Scientist: The target is MsrB, a peptide methionine sulfoxide reductase. The nanobody's site spans loops, strands and helices, including both ends of the target chain.

Target sequence: MAVQKITRTEEEWRRLLTPEQYRILREHGTEPAFTGAYWNHKEPGIYRCAGCGLPLFSSEAKYDSGTGWPSFYAPIDPTHVETSDDYSLGMHRIEVHCAACGGHLGHVFPDGPPPTGLRYCINSAALVFEPADQAP

Starting nanobody, numbered sequentially: EVQLVESGGGLVQPGGSLRLSCAASGFTFSSYWMSWVRQAPGKGLEWIGRIFPGLFISYNPSLQSLVTISRDNSKNTLYLQMNSLRAEDTATYYCARGEFIGGIQVYYWGQGTTVTVSS

This is the structural model for those sequences.
């Protein structure tokens, strides 16, 4: 079941996003390690795309990777994220973005824990946390 | 301009069923998450649930067994099906379009439709 794509102009995105969110989600930026809101965040809940609000990751998949970025072993639903090849920096990485709005989230690596063996290394600025006890 | 118009409210007997509609216009309906919210007389707002692009749905757990949310993107319409209605379900029911602005959840509200559950 594919997530329907949304389209917004760059002017709309600049109205909706802070400059840091825009730099991350739309310009493929990376926040500095250990500076984001969620690298050491442990509260139960879900992490939604800061651009379009789509649920992306659950706290149940979040773990402490020691990297200084929020790390998840799986998305909340595999259809909610998409990947692309990233050959920047002279190496091959797998970029991860929101399936609905295309907002850049981070990268996925094969060095994660069970059950998936994957590490979704995600920028905090790409996410908005919603606590479990406040979800409708 | 953005418009959300709820319909389908009215008087219904306890145990009955009702389907509410929310007709949307003035924006790309399929690109937004949509919510149902209700307000009983003299009470605060109670979130019923949200439906996202791609049909993922998040319900208020206390209501999940009683309601079903759906959307038809070809008709720009959001639906709320309610079953086994009780007197405490008497409320004004609103649909809302949701978005983040700077990470802050912001809603555009419809005018509401009133449901009265009474014998």
């Amino acid at each position: 079941m594919a997530v329907q794509k949304i389209t917004r102009t760059e002017e709309e995105w600049r109205r909706l996003l802070t400059p840091e969110q825009y730099r991350i989600l739309r310009e493929h930026g990376t926040e500095p390690a250990f500076t984001g809101a969620y690298w050491n965040h442990k509260e139960p809940g879900i992490y939604r795309c800061a651009g379009c609000g789509l649920p992306l990751f659950s706290s149940e998949a979040k773990y402490d990777s020691g990297t200084g970025w929020p790390s998840f072993y799986a998305p909340i639903d595999p259809t909610h994220v998409e990947t692309s090849d990233d050959y920047s920096l002279g190496m091959h990485r797998i970029e991860v973005h929101c399936a609905a709005c295309g907002g850049h989230l981070g990268h996925v690596f094969p060095d994660g824990p069970p059950p998936t063996g994957l590490r979704y290394c995600i920028n905090s600025a790409a996410l908005v946390f919603e606590p479990a006890d406040q979800a409708p | 301009e953005v418009q959300l118009v709820e319909s389908g409210g009215g008087l219904v007997q306890p145990g009955g069923s009702l389907r509410l509609s929310c007709a949307a216009s003035g924006f790309t309906f399929s690109s937004y998450w949509m919510s149902w919210v209700r307000q009983a007389p003299g009470k605060g707002l109670e979130w019923i649930g949200r439906i996202f692009p791609g049909l993922f749905i998040s319900y208020n757990p206390s209501l999940q067994s009683l309601v079903t949310i759906s959307r038809d993107n070809s008709k720009n319409t959001l639906y709320l099906q309610m079953n086994s209605l009780r007197a405490e379900d008497t409320a004004t029911y609103y649909c809302a379009r949701g978005e983040f602005i700077g990470g802050i959840q912001v809603y555009y509200w419809g005018q509401g439709t009133t449901v009265t559950v009474s014998s």

Colleague: The structures and binding effects are all computed estimates that experiments would have to confirm. Each variant is compared with the current lead, initially this nanobody.

Scientist: Binder Gly54 in CDR2 grazes target Met1 through Gln4, and Gly103 in CDR3 grazes target Gln21 and Val128. Can I order G54Y/G103N without losing binding?

Colleague: No, predicted binding drops sharply, and no reliable pose emerges. One or both positions may lack room for a side chain.

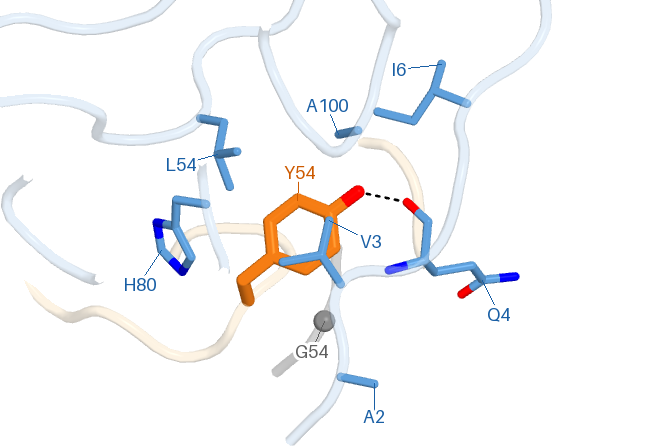
G54Y near target Val3 and Gln4, with the old residue gray, the new one orange and target residues blue. The close-ups each come from a single predicted structure, whose polar contacts are dashed; a bond that most other predictions lack is treated as absent in the text.

Scientist: Binder Glu99 and Ile101 in CDR3 both brush target Leu16. Does E99D/I101V tend to improve or spoil binding?

Colleague: It tends to spoil it in the predictions, leaving the pose uncertain. Both side chains shorten, perhaps giving the loop less support.

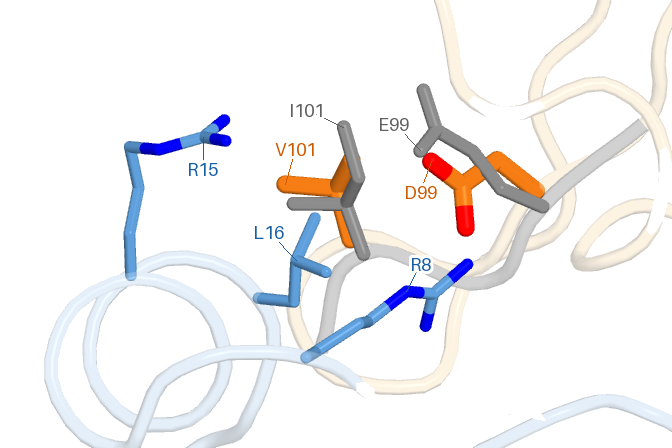
E99D/I101V near target Arg8, Arg15 and Leu16.

Scientist: Binder Ser31 in CDR1 rests against target Ile6, while Gly54 skirts the target's N-terminus. Does S31V/G54D strengthen binding?

Colleague: No, modelled binding gets weaker. Without a dependable pose, contacts cannot say which edit is responsible.

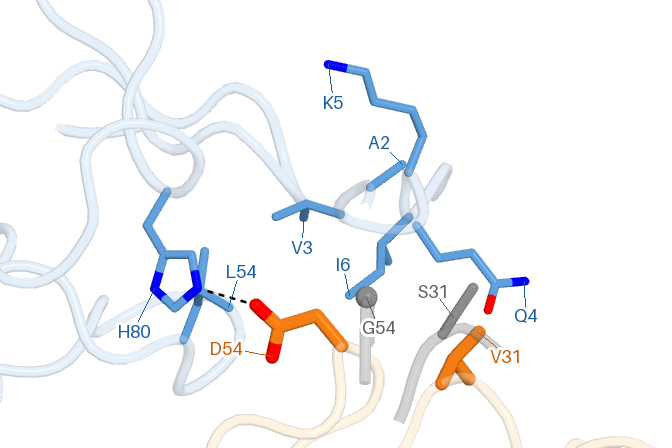
S31V/G54D near target Val3, Gln4 and Ile6.

Scientist: Binder Arg50 in CDR2 forms a salt bridge with target Glu130 and touches Pro136, but sits near the target's like-charged Arg48. Tell me what R50G does to affinity.

Colleague: It lowers predicted affinity greatly, with no convincing pose. The salt bridge and packing probably outweigh any repulsion.

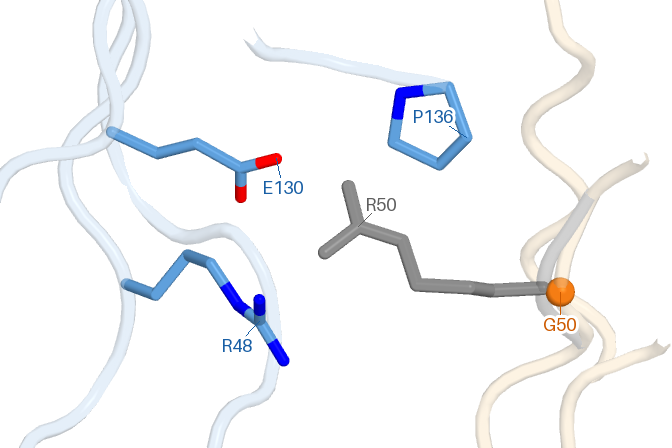
R50G overlaid on the current lead's pose, near target Arg48, Glu130 and Pro136.

Scientist: Binder Pro53 in CDR2 lightly touches target Val3, Gln4, Ile6 and Leu54, while Gly98 in CDR3 has no consistent contact. Does P53L/G98V bind less well than the current lead?

Colleague: Yes, far less well by prediction, and its placement is unclear. Proline and glycine both have distinctive backbone preferences, so either edit could distort a loop.

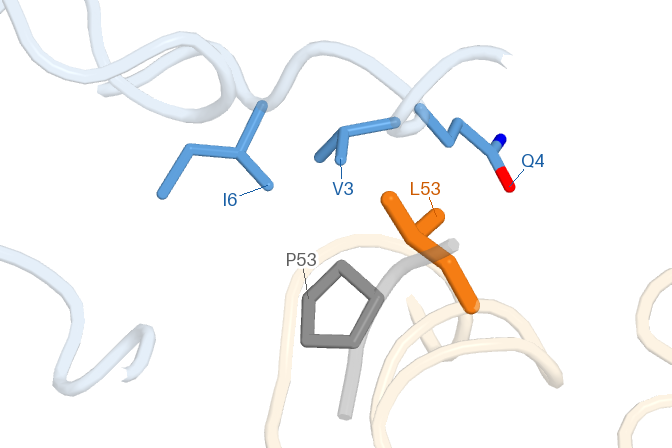
P53L overlaid on the current lead's pose, near target Val3, Gln4 and Ile6.

Scientist: In the binder's CDR1, Ser30 grazes target Gln4 and Ile6, and Tyr32 grazes target Arg8. Can I order S30T/Y32E without risking binding?

Colleague: No, binding is expected to fall steeply, and no clear pose forms. Swapping a ring for a charge is the bigger chemical change, but this pair cannot assign the blame.

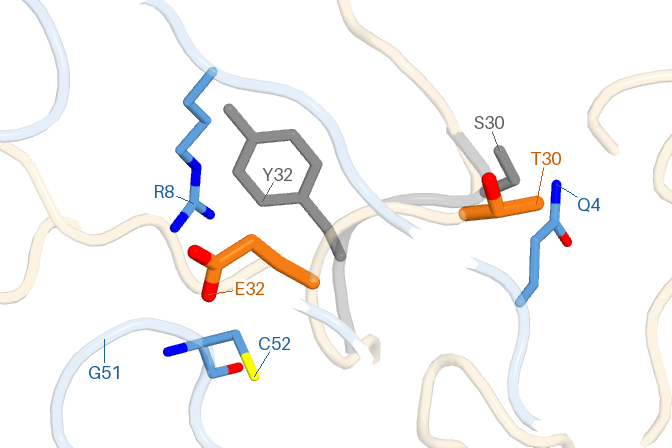
S30T/Y32E overlaid on the current lead's pose, near target Gln4 and Arg8.

Scientist: Back at binder Glu99, beside target Leu16, does E99Q improve or spoil binding?

Colleague: It spoils predicted binding badly, leaving no trustworthy pose. Glutamine keeps the length but loses the charge, which suggests the charge matters.

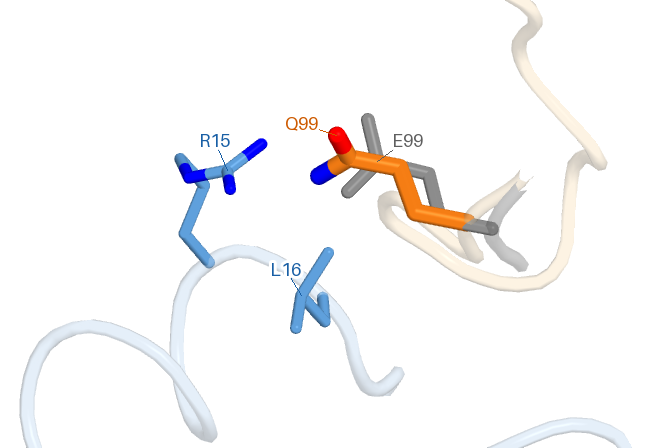
E99Q overlaid on the current lead's pose, near target Arg15 and Leu16.

Scientist: Binder Ser30 skims target Gln4 and Ile6, and Phe56 in CDR2 lies against target Pro55 and His80. Does S30N/F56Y strengthen binding?

Colleague: Yes, computed binding strengthens, and this becomes the current lead. Both new residues keep the same partners, so the contacts don't explain the gain.

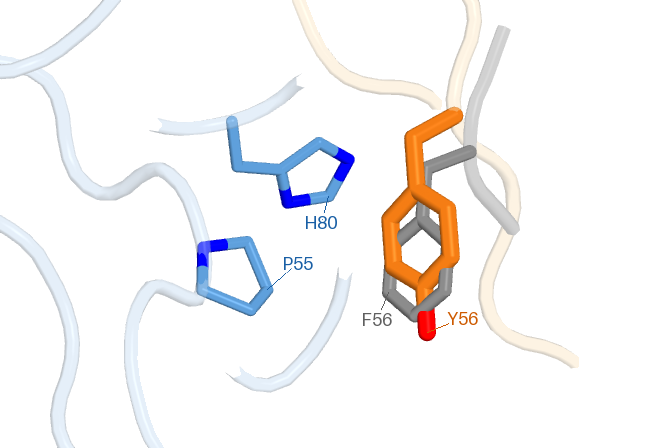
F56Y near target Pro55 and His80.

Scientist: Binder Ser35 in CDR1 makes no lasting contact with the target. Tell me what S35K does to affinity.

Colleague: It raises predicted affinity and is carried forward. Lys35 hydrogen-bonds to the backbone of target Pro136, although binder Trp47 loses contact with target Ala135, and binder Tyr107 with Pro136. Lysine's reach and positive charge plausibly suit the target's C-terminus.

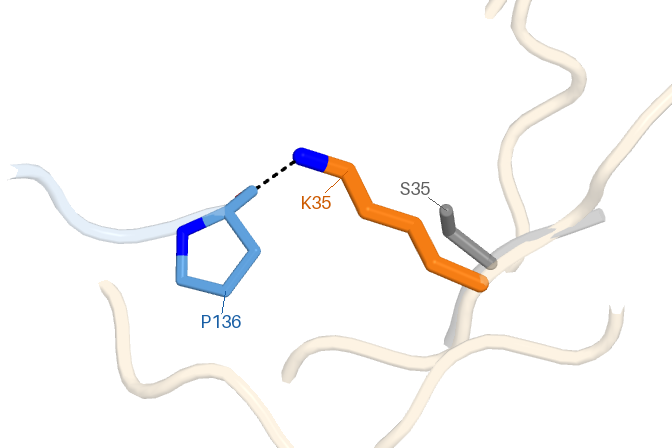
S35K near target Pro136.

Scientist: Binder Glu99 only just reaches target Leu16. With E99D alone, does the variant bind less well than the current lead?

Colleague: Yes, less well in the model. Asp99 brushes target Arg8 and Leu16, which hardly explains the loss. Taken with E99Q, it suggests that both length and charge count here.

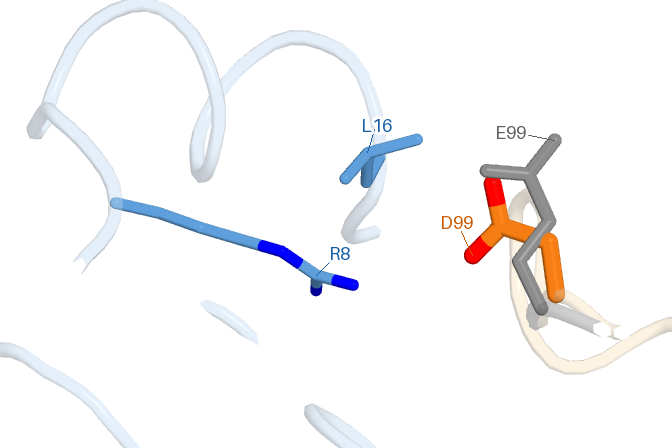
E99D near target Arg8 and Leu16.

Scientist: Binder Tyr32 has only a glancing contact with target Arg8. Can I order Y32E alone and keep binding?

Colleague: No, predicted binding drops heavily, with no settled pose. An acid near arginine looks attractive, but the ring may support the binder's own loops.

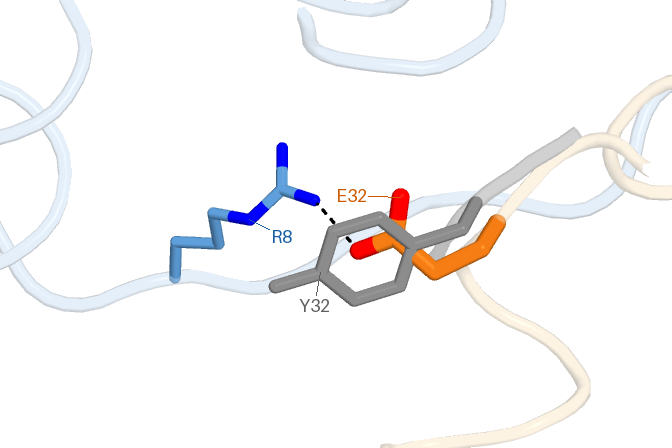
Y32E near target Arg8.

Scientist: Binder Ser31 touches target Ile6, and its backbone hydrogen-bonds to target Arg8. Binder Tyr56 rests on target Pro55 and His80. Does S31N/Y56F improve or spoil binding?

Colleague: It is predicted to improve it, and both edits enter the current lead. Asn31 keeps those contacts, adds packing against target Arg8 and hydrogen-bonds to the backbone of target Thr7. The restored Phe56 meets target Leu54, Thr79 and His80. The amide's extra bond may help, though neither edit is tested alone.

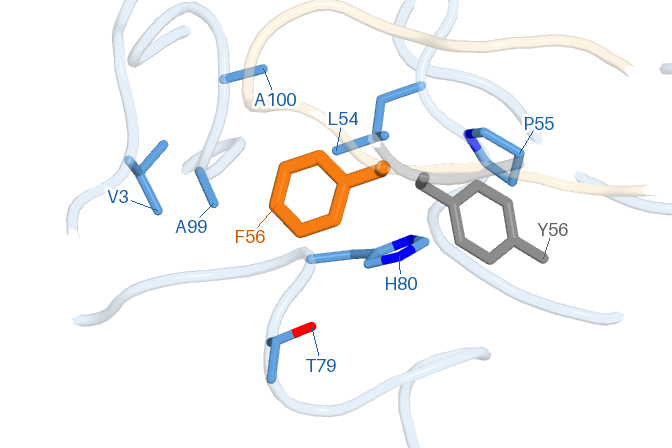
Y56F near target Leu54, Pro55, Thr79 and His80.

Scientist: With binder Phe56 against target Leu54, Thr79 and His80, does F56N strengthen binding?

Colleague: No, modelled binding weakens. Asn56 keeps only His80, probably because a small polar group cannot cover the patch as a ring does.

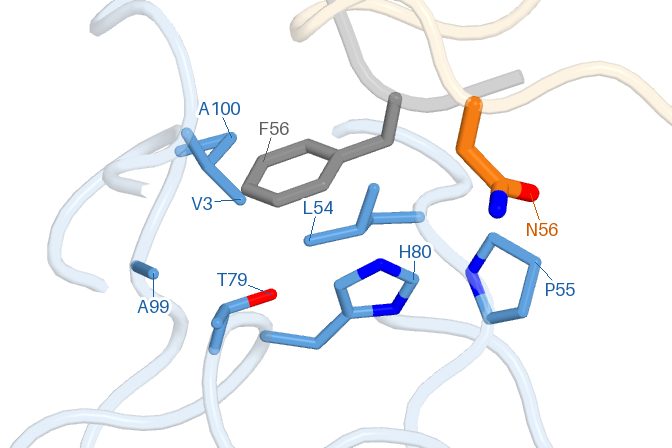
F56N near target Leu54, Thr79 and His80.

Scientist: Binder Phe52 in CDR2 covers target Gly53, Leu54 and Pro55. Binder Phe100 in CDR3 covers target Arg48, Ala50, Gly53 and Val128. Tell me what F52R/F100Q does to affinity.

Colleague: It lowers computed affinity greatly, and no credible pose remains. Lost aromatic packing is the likely cause, though each ring's share is unknown.

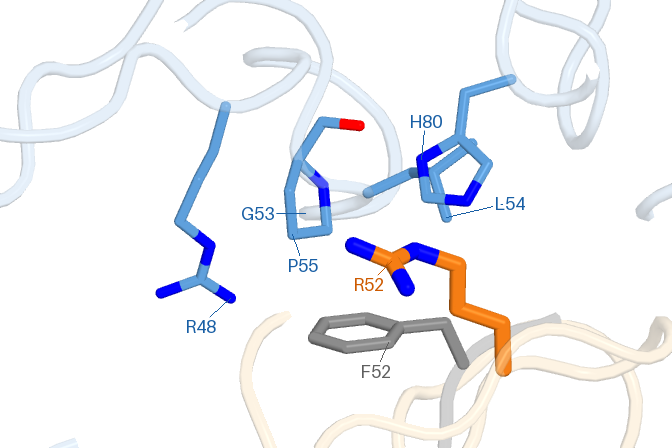
F52R overlaid on the current lead's pose, near target Gly53, Leu54 and Pro55.

Scientist: Binder Asn31 engages target Ile6, Thr7 and Arg8, and binder Phe100 occupies that patch around target Ala50. Does N31V/F100D bind less well than the current lead?

Colleague: Yes, it is expected to bind far less well, with its pose unresolved. Valine cannot form the side-chain hydrogen bond, and aspartate may be costly to bury. Either could contribute.

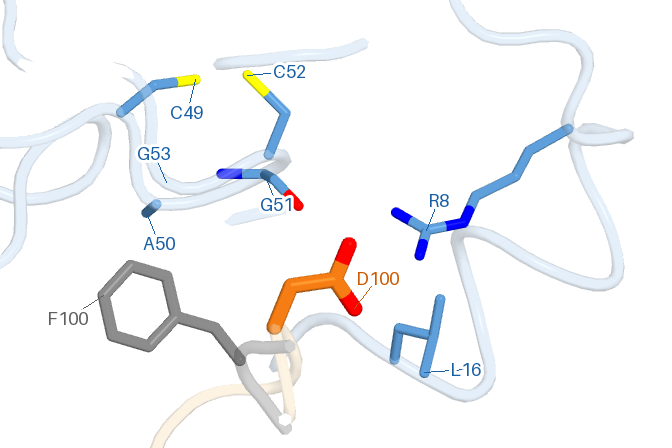
F100D overlaid on the current lead's pose, near target Ala50 and Gly53.

Scientist: Binder Thr28 in CDR1 grazes target Thr7. Can I order T28I without losing binding?

Colleague: Yes, predicted binding holds about steady, though the edit is not carried forward. Ile28 also just grazes Thr7, so the position seems peripheral.

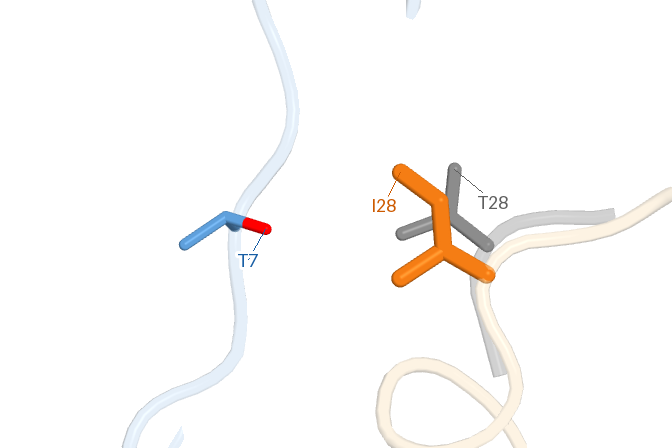
T28I near target Thr7.

Scientist: In the current lead, binder Gly54 shares a backbone-to-backbone hydrogen bond with target Gln4. Does G54R improve or spoil binding?

Colleague: It spoils it severely in the predictions, with no reliable pose. Tyrosine, aspartate and arginine here all appear in losing variants, though only arginine is tested alone. The close backbone approach may require glycine.

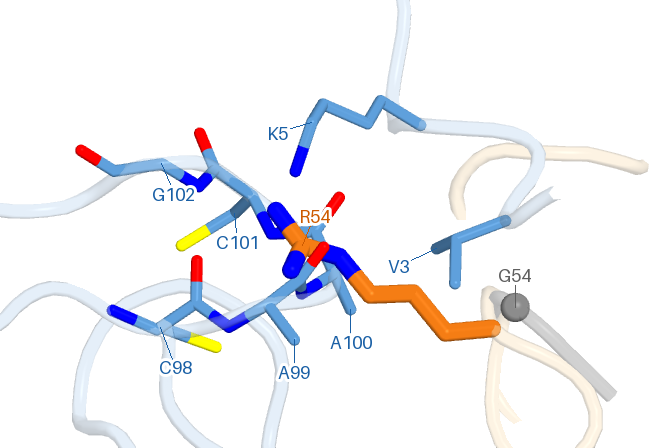
G54R overlaid on the current lead's pose, near target Val3, Lys5 and Ala100.

Scientist: Which variant ranks highest overall?

Colleague: The one carrying S30N/S31N/S35K, with position 56 back at phenylalanine. Its predicted binding is far better than the start's, and its interface is modelled with confidence.

Its sequence: EVQLVESGGGLVQPGGSLRLSCAASGFTFNNYWMKWVRQAPGKGLEWIGRIFPGLFISYNPSLQSLVTISRDNSKNTLYLQMNSLRAEDTATYYCARGEFIGGIQVYYWGQGTTVTVSS

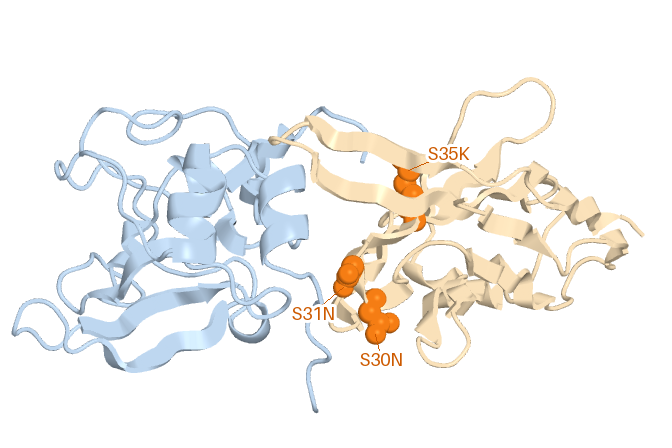
The whole final complex, with the target pale blue, the binder pale orange and side chains that differ from the start as orange spheres.

Scientist: So what does this target want from a binder?

Colleague: The predictions favor aromatic binder residues Trp33, Phe52 and Phe100 over the target stretch from Arg48 to Pro55, with another ring at binder position 56 against target His80. Around them, they favor polar side chains that reach a partner: binder Asn31 to the backbone of target Thr7, Lys35 to that of target Pro136, and Arg50 to target Glu130.

They also favor keeping binder Tyr32, Gly54 and Glu99, whose modest contacts understate their apparent importance. Avoid trading interface rings for polar groups, removing the salt bridge, adding bulk at binder position 54, or shortening or neutralizing binder Glu99.